# Editing a nanobody against Lacticaseibacillus paracasei acylphosphatase

A tryptophan on a helix offers a broad aromatic surface at this site on acylphosphatase (acyP) from Lacticaseibacillus paracasei. Nearby are an arginine, a glycine-rich loop and a second loop bearing a tyrosine.

Target sequence: MVKLAKQIVVRGRVQGVGFRWATKMIADNLDISGTIENRSDGSVFIQAAGEPLNLAKFVAKVKAGPNPYANVSTYEEQPLEDVPNFRGFQVTG

Starting nanobody: QVQLVESGGGVVQPGRSLRLSCAASGFTFSSYDMGWYRQAPGKQRELVASISDSGGYTNYADSVKGRFTISRDNSKNTMYLQMNSLKPEDTAVYYCAKELFYSEPGYSDYWGQGTQVTVSS

This is the structural model for those sequences.
Amino acid sequence: MVKLAKQIVVRGRVQGVGFRWATKMIADNLDISGTIENRSDGSVFIQAAGEPLNLAKFVAKVKAGPNPYANVSTYEEQPLEDVPNFRGFQVTG
Amino acid sequence: QVQLVESGGGVVQPGRSLRLSCAASGFTFSSYDMGWYRQAPGKQRELVASISDSGGYTNYADSVKGRFTISRDNSKNTMYLQMNSLKPEDTAVYYCAKELFYSEPGYSDYWGQGTQVTVSS
């Protein structure tokens, strides 16, 4: 089973709008593992791993905003070459 | 068991102020974004203001910007809504909510019972 992993930083109206938990629901539905946390600079940081097609769907939903209150104005990603052994998708901060 | 209890509503004249409180229990309050919603008769429930888990980021509906201030005290498991310069259009039942609501499969909404705010001369 081939998994891909990415780290993602999003900015915009992404804190205080239920972004992290809405993203967790999407991740759980797509069998994406990883973590999500608020950063002190107002960004949200995500590590996400899963099957390539499902990870692409996850990314598309994150870019579009995981709920109607969020607005993603910038999106950055980098591949994770060392895929951590995540247990599910967790809100860590 | 998640419980959210709103208080501080009442009947006031236009231009006056009210402060709403939301007492929370049954979950780790400091881990969640929180929101105030309102519902006027014959209208859909709308988000009024929201606040991040730490309190560092807030968002407001355009109709209340500059008049309402959301805040939280995580040591008291309480969220507040300071409502200044009240208008008849602010008349509604106000609800505090754990997280912000959206229509996705498996989403569970957690609301309080609401507190009535009536702005009338």

All structures and rankings here come from computation, and none reflects a measured affinity. Numbering is sequential along each chain, not by an antibody scheme, and residues belong to the binder unless marked as the target's.

In the starting model, CDR1 Asp33 hydrogen-bonds to the backbone of target Gly16, Val17 and Gly18. Both it and CDR2 Asp53 form salt bridges with target Arg20, while CDR3 lies against target Trp21, Met25 and Tyr69. Each mutant is made from the best design so far and compared with it.

## Ser31Thr, Glu99Asp and Tyr107Thr

Ser31Thr, Glu99Asp and Tyr107Thr leave the ranking about level, so the starting design stays. CDR1 position 31 still only grazes target Arg20 and Trp21. In CDR3, the shorter Asp99 keeps its contact with target Trp21, but Thr107 loses the tyrosine's packing against target Met25. Opposing effects could be cancelling.

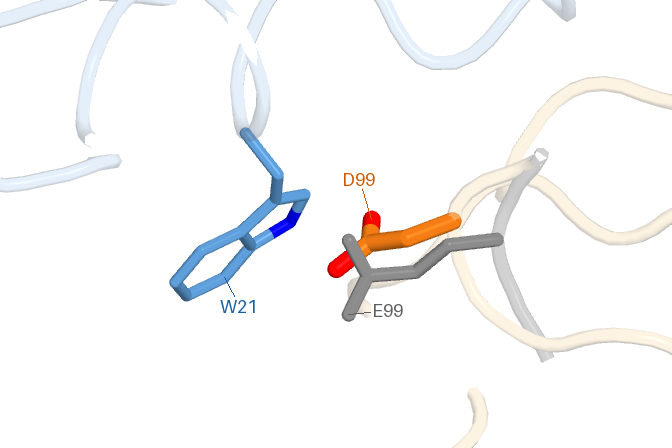
Glu99Asp beside target Trp21, with the old side chain gray, the new one orange and the target blue. The close-ups each come from a single predicted structure, whose polar contacts are dashed; the discussion ignores those that don't recur across predictions.

## Lys98Ala and Glu99Asp

The mutant with Lys98Ala and Glu99Asp ranks lower and is dropped. Neither lysine nor alanine at 98 steadily touches the target, and Asp99 still meets target Trp21. Framework Tyr37, however, loses its hydrogen bond to target Tyr69, suggesting that changes at the base of CDR3 can act indirectly.

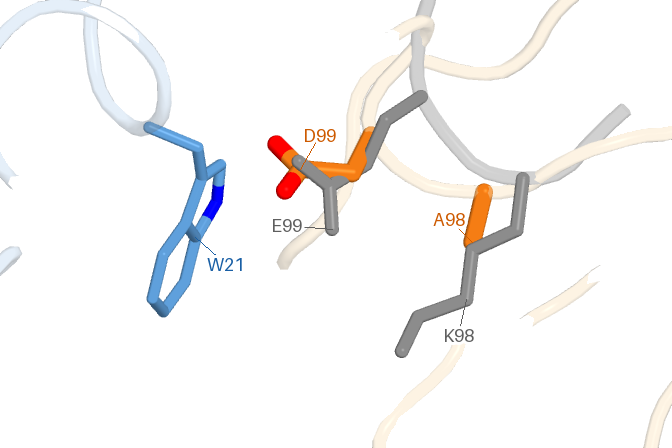
Glu99Asp and Lys98Ala with target Trp21.

## Ser31Thr, Ser52Thr and Glu99Asp

Together, Ser31Thr, Ser52Thr and Glu99Asp are disfavored by the calculation. With its extra methyl group, CDR2 Thr52 rests against target Gln15 and Gly16, and the Thr31 backbone bonds to target Trp21. Yet Asp99 leaves that tryptophan, Tyr57 loses target Gly42, and Leu47 loses target Tyr69. The local gains may come at the expense of the wider fit.

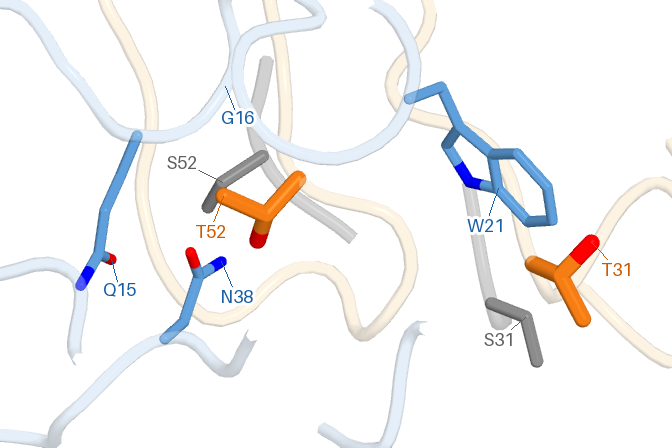
Ser52Thr and Ser31Thr with target Gln15, Gly16, Trp21 and Asn38.

## Lys98Arg and Glu99Asp

For Lys98Arg with Glu99Asp, the predicted effect is slightly negative, and the starting design remains in place. Arginine preserves the positive charge at 98 and likewise makes no lasting target contact. Asp99 both packs against and hydrogen-bonds to target Trp21, so the contacts do not explain the decline.

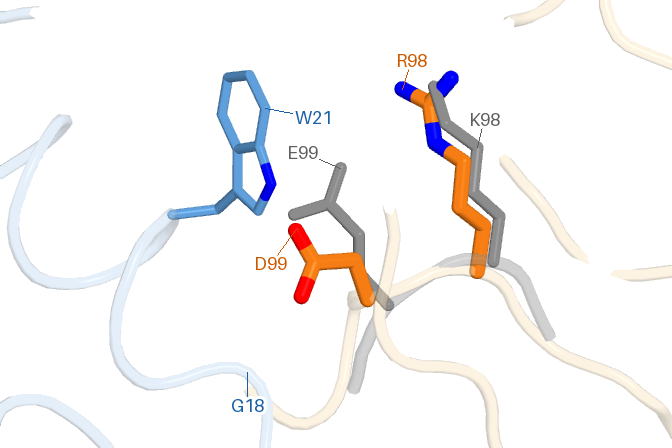
Glu99Asp and Lys98Arg with target Gly18 and Trp21.

## Asn59Tyr

Asn59Tyr ranks slightly higher and becomes the best design so far. Asparagine at this CDR2 position lies against target Arg13, whereas the larger tyrosine also reaches target Val17. The Leu100 backbone gains a hydrogen bond to target Asn67 as well. Covering a nonpolar valine with an aromatic ring may contribute to the small gain.

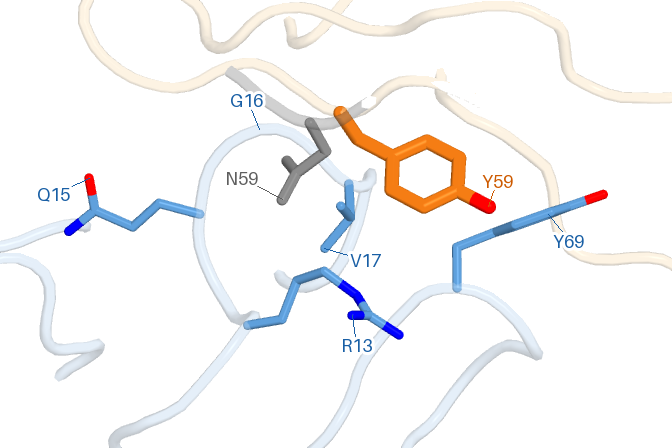
Asn59Tyr with target Arg13, Val17 and Tyr69.

## Ser54Arg, Tyr59Asn and Glu99Asp

Combining Ser54Arg, Tyr59Asn and Glu99Asp makes little difference, so the Tyr59 design stays. Restoring asparagine gives up the contact with target Val17, and the Leu100 bond to target Asn67 disappears. Asp99 remains against target Trp21. CDR2 Arg54, like the serine it replaces, finds no stable partner on the target.

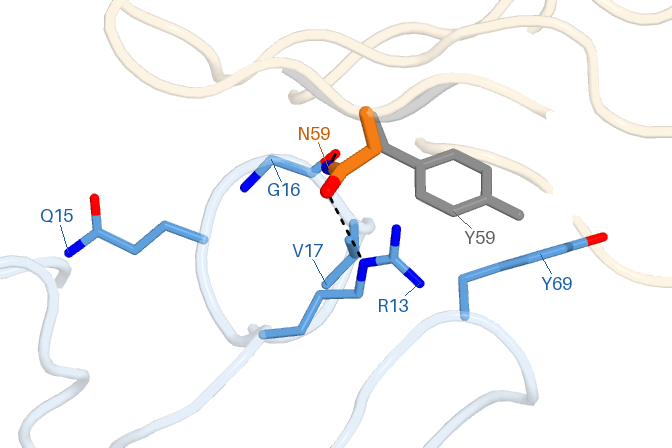
Tyr59Asn with target Arg13, Val17 and Tyr69.

## Tyr59Asn and Glu99Asp

Tyr59Asn with Glu99Asp gives a better predicted binder, which is carried forward. Asn59 keeps target Arg13 but loses target Val17. Target Asn67 loses its bond to Leu100 and gains packing from Tyr102.

This mutant differs from the start only by Glu99Asp, which isolates that edit as favorable. Both acids touch target Trp21, so the shorter one perhaps fits more comfortably beside the ring. By inference, its companion edits in earlier mutants offset the benefit.

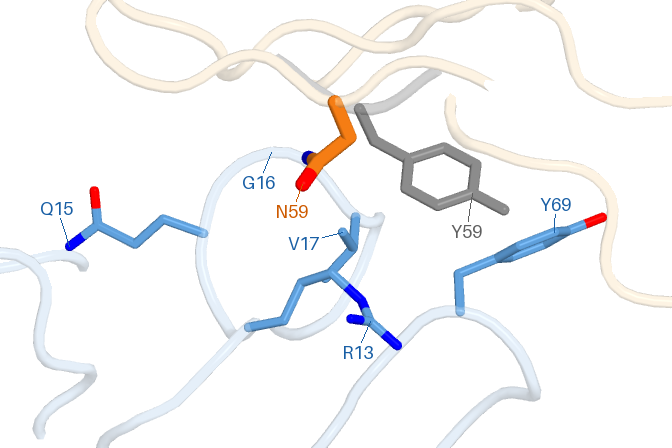
Tyr59Asn with target Arg13, Gln15, Gly16, Val17 and Tyr69.

## Leu100Phe and Phe101Thr

With Leu100Phe and Phe101Thr, the design ranks far lower. Phe100 retains the leucine's contacts with target Val17 and Tyr69 and adds target Gly18 and Asn67. Position 101 trades its backbone bond to target Tyr69 for packing against target Trp21. Meanwhile, Tyr32 loses its packing against target Trp21, as does Asp33 against target Gly18. The altered CDR3 may be crowding CDR1, though this mutant cannot apportion the blame.

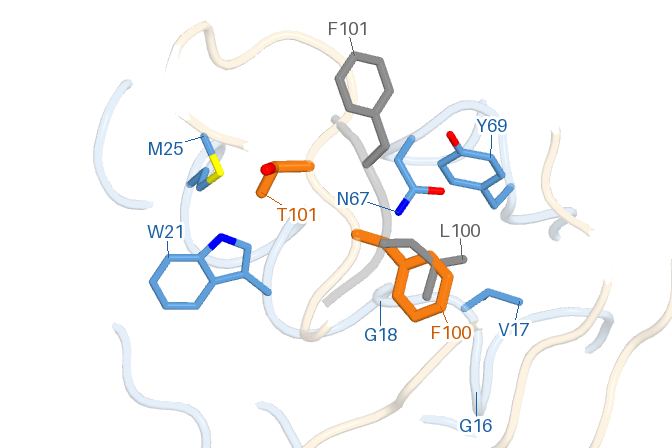
Leu100Phe and Phe101Thr with target Val17, Gly18, Trp21, Asn67 and Tyr69.

## Asp33Glu and Lys98Arg

The calculation strongly disfavors Asp33Glu with Lys98Arg. Glu33 keeps the bonds to the target's glycine-rich loop and the salt bridge to target Arg20, and adds a hydrogen bond to target Asn38. It no longer packs against target Gly18, however, and Leu100 loses target Tyr69. Arg98 stays out of contact. An extra methylene may strain a closely fitted acid site, although Asp33Glu is not tested alone.

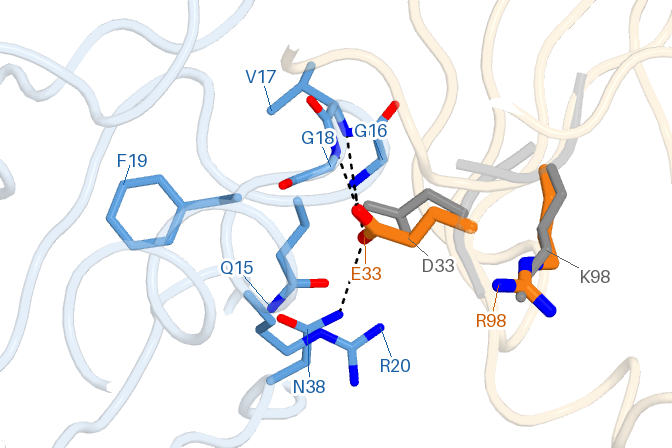
Asp33Glu and Lys98Arg with target Gln15 through Arg20 and Asn38.

## Ser54Arg, Phe101Thr and Tyr107Trp

The predicted effect of Ser54Arg, Phe101Thr and Tyr107Trp is roughly neutral, and they are not kept. The larger Trp107 extends from target Met25 to target Trp21 and Ala22. Thr101 moves to target Gly18, Ala22 and Asn67, while Ser103 takes over the backbone bond to target Tyr69. Leu100 loses that tyrosine, and Arg54 remains unengaged. Broader coverage of the helix brings no net gain here.

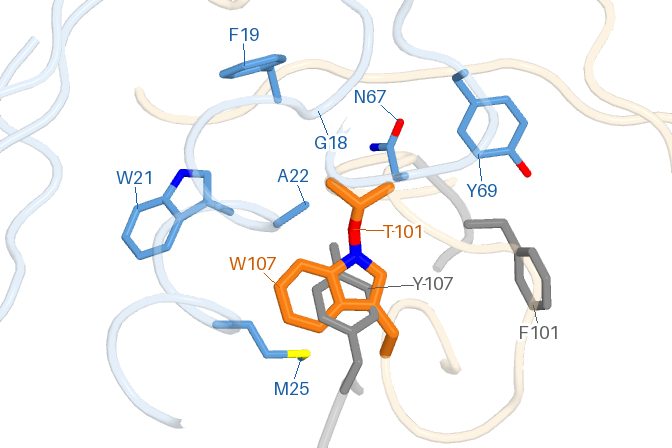
Phe101Thr and Tyr107Trp with target Trp21, Ala22, Met25, Asn67 and Tyr69, the old binder overlaid on the new pose.

## Phe101Thr

Phe101Thr alone ranks about the same, so phenylalanine stays. Either residue bonds to target Tyr69 through its backbone, which requires no aromatic ring. The large earlier loss with Leu100Phe therefore probably comes from Phe100, alone or in combination with Thr101.

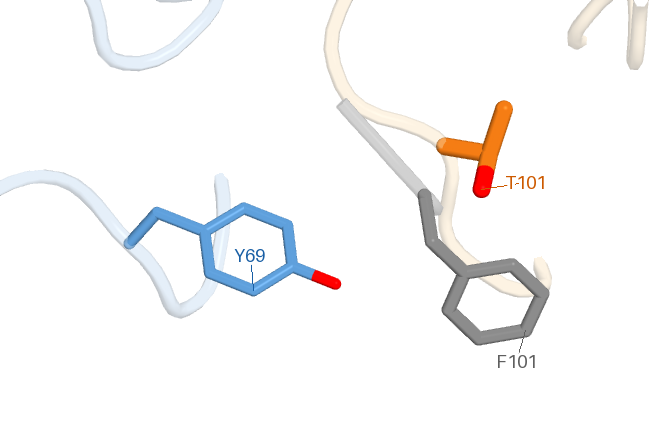
Phe101Thr with target Tyr69.

## Ser103Asp, Glu104Ser and Pro105Ser

Ser103Asp, Glu104Ser and Pro105Ser hardly move the ranking and are set aside. Position 103 has no persistent target contact before or after, and the new serines lose only glancing contact with target Met25. This stretch of CDR3 seems tolerant of changes in charge and flexibility, probably because it is peripheral.

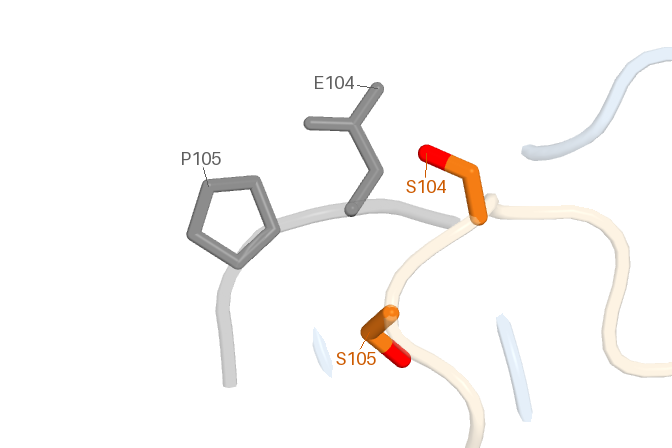
Glu104Ser and Pro105Ser, the old binder overlaid on the new pose, with no target residue near enough to draw.

## Phe101Tyr and Tyr110Val

The pair Phe101Tyr and Tyr110Val is favored by the calculation and enters the best design so far. Tyr101 adds a hydroxyl but makes the same backbone bond to target Tyr69. Position 110, at the end of CDR3, has no regular target contact in either form. The contacts leave the gain unexplained, and neither edit can be credited separately.

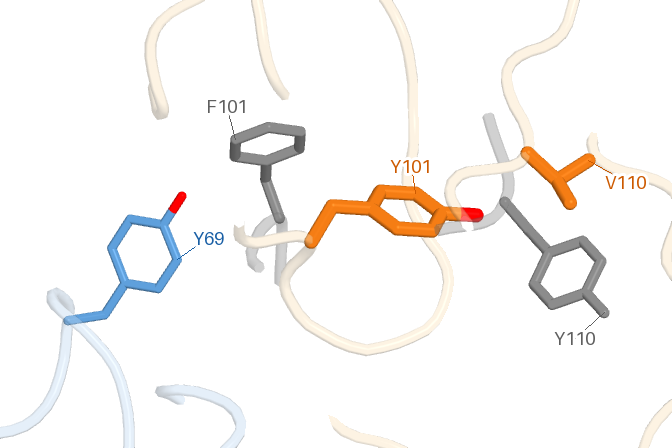
Phe101Tyr and Tyr110Val with target Tyr69.

## Tyr101Phe, Glu104Leu and Val110Tyr

Tyr101Phe, Glu104Leu and Val110Tyr yield a poorer predicted binder. Position 101 gives up its bond to target Tyr69 and settles against target Trp21, Ala22 and Met25, while Asp99 loses the tryptophan. Neither Leu104 nor Tyr110 engages the target. Undoing the preceding pair probably contributes to the loss, and the loop's rearrangement may add to it.

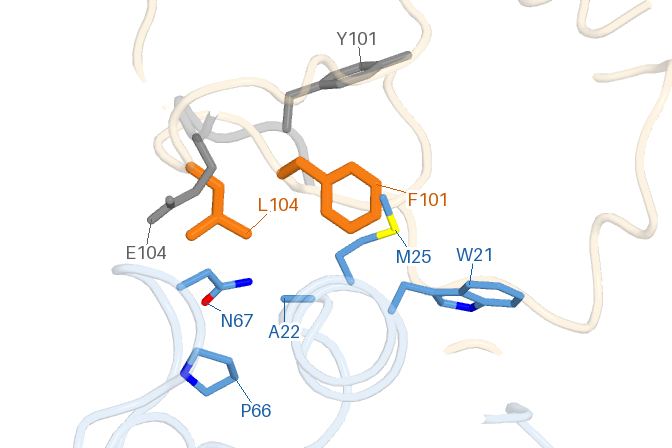
Tyr101Phe and Glu104Leu with target Trp21, Ala22, Met25, Pro66 and Asn67.

## Ser31Arg, Tyr101Phe and Val110Tyr

The mutant carrying Ser31Arg, Tyr101Phe and Val110Tyr ranks slightly lower and is not kept. Arg31 preserves the backbone bond that serine now makes to target Trp21, lies against the ring and hydrogen-bonds to the backbone of target Val91. Phe101, however, only brushes target Tyr69. The reversions may outweigh the new CDR1 contacts.

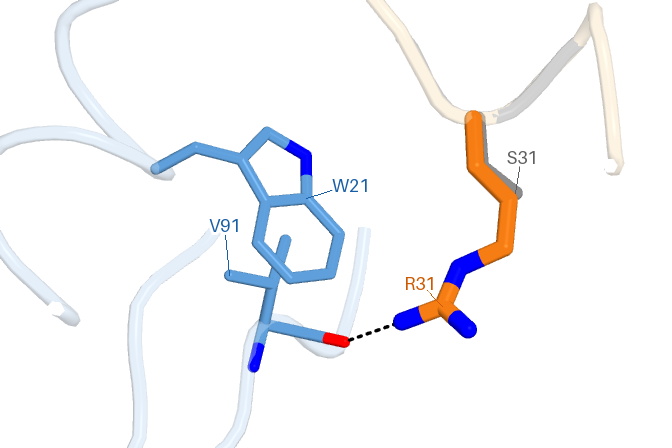
Ser31Arg with target Trp21 and Val91.

## Ser31Arg

On its own, Ser31Arg has a slightly positive predicted effect and is kept. The backbone bond to target Trp21 gives way to packing, and the arginine again bonds to the backbone of target Val91. Its long side chain plausibly suits both jobs, lying along a ring while offering a donor to a distant carbonyl. The contrast with the preceding mutant supports keeping Tyr101 and Val110 together.

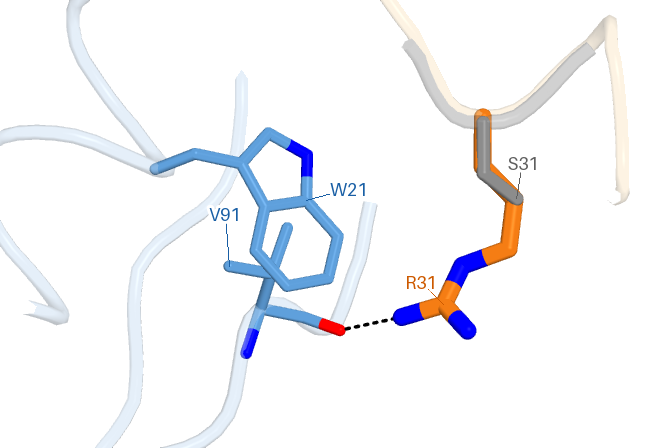
Ser31Arg beside target Trp21 and Val91.

## The design with Ser31Arg, Glu99Asp, Phe101Tyr and Tyr110Val

The best design overall carries these four edits. It ranks far higher than the start, and its interface is predicted with confidence.

Final sequence: QVQLVESGGGVVQPGRSLRLSCAASGFTFSRYDMGWYRQAPGKQRELVASISDSGGYTNYADSVKGRFTISRDNSKNTMYLQMNSLKPEDTAVYYCAKDLYYSEPGYSDVWGQGTQVTVSS

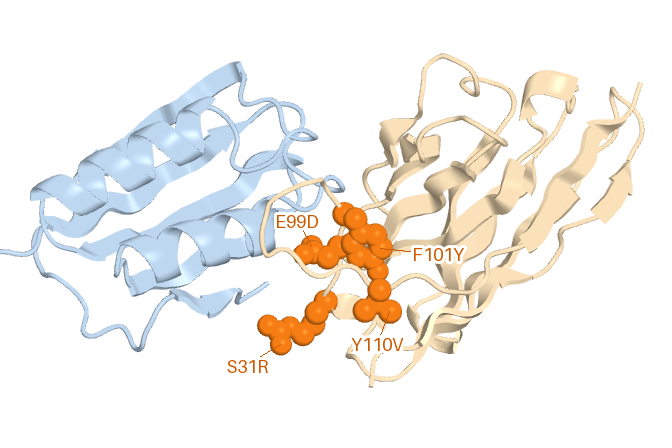
The whole final complex, with the target pale blue, the binder pale orange and side chains that differ from the start as orange spheres.

## What this target wants from a binder

The predictions favor a short acid at 33, where a carboxylate can accept hydrogen bonds from the backbone of target Gly16 to Gly18 and join Asp53 in pairing with target Arg20. Around this center, the small polar Ser50 bonds to target Gly16, aromatic Tyr57 covers target Gln15 and Gly42, and Asn59 meets target Arg13. Tyrosine at 59 helps slightly but is untested alongside Asp99.

Around target Trp21, the favored arrangement is a long arginine at 31, aromatic Tyr32 and aspartate rather than glutamate at 99, with Tyr107 covering nearby target Met25. Target Tyr69 is held by hydrogen bonds from Tyr37 and the backbone of 101, and by aliphatic Leu47 and Leu100. Tyr102 rests against target Asn67 and Pro68. Tyr101 and Val110 are favored as a pair, and Lys98 appears worth keeping despite its lack of target contact.

The predictions argue most strongly against the mutants that enlarge 33 to glutamate or 100 to phenylalanine, and they also disfavor the one with threonine at 52, though each includes other edits. All three gain contacts while disturbing established ones, so a new contact should be judged by what happens to the rest of the interface.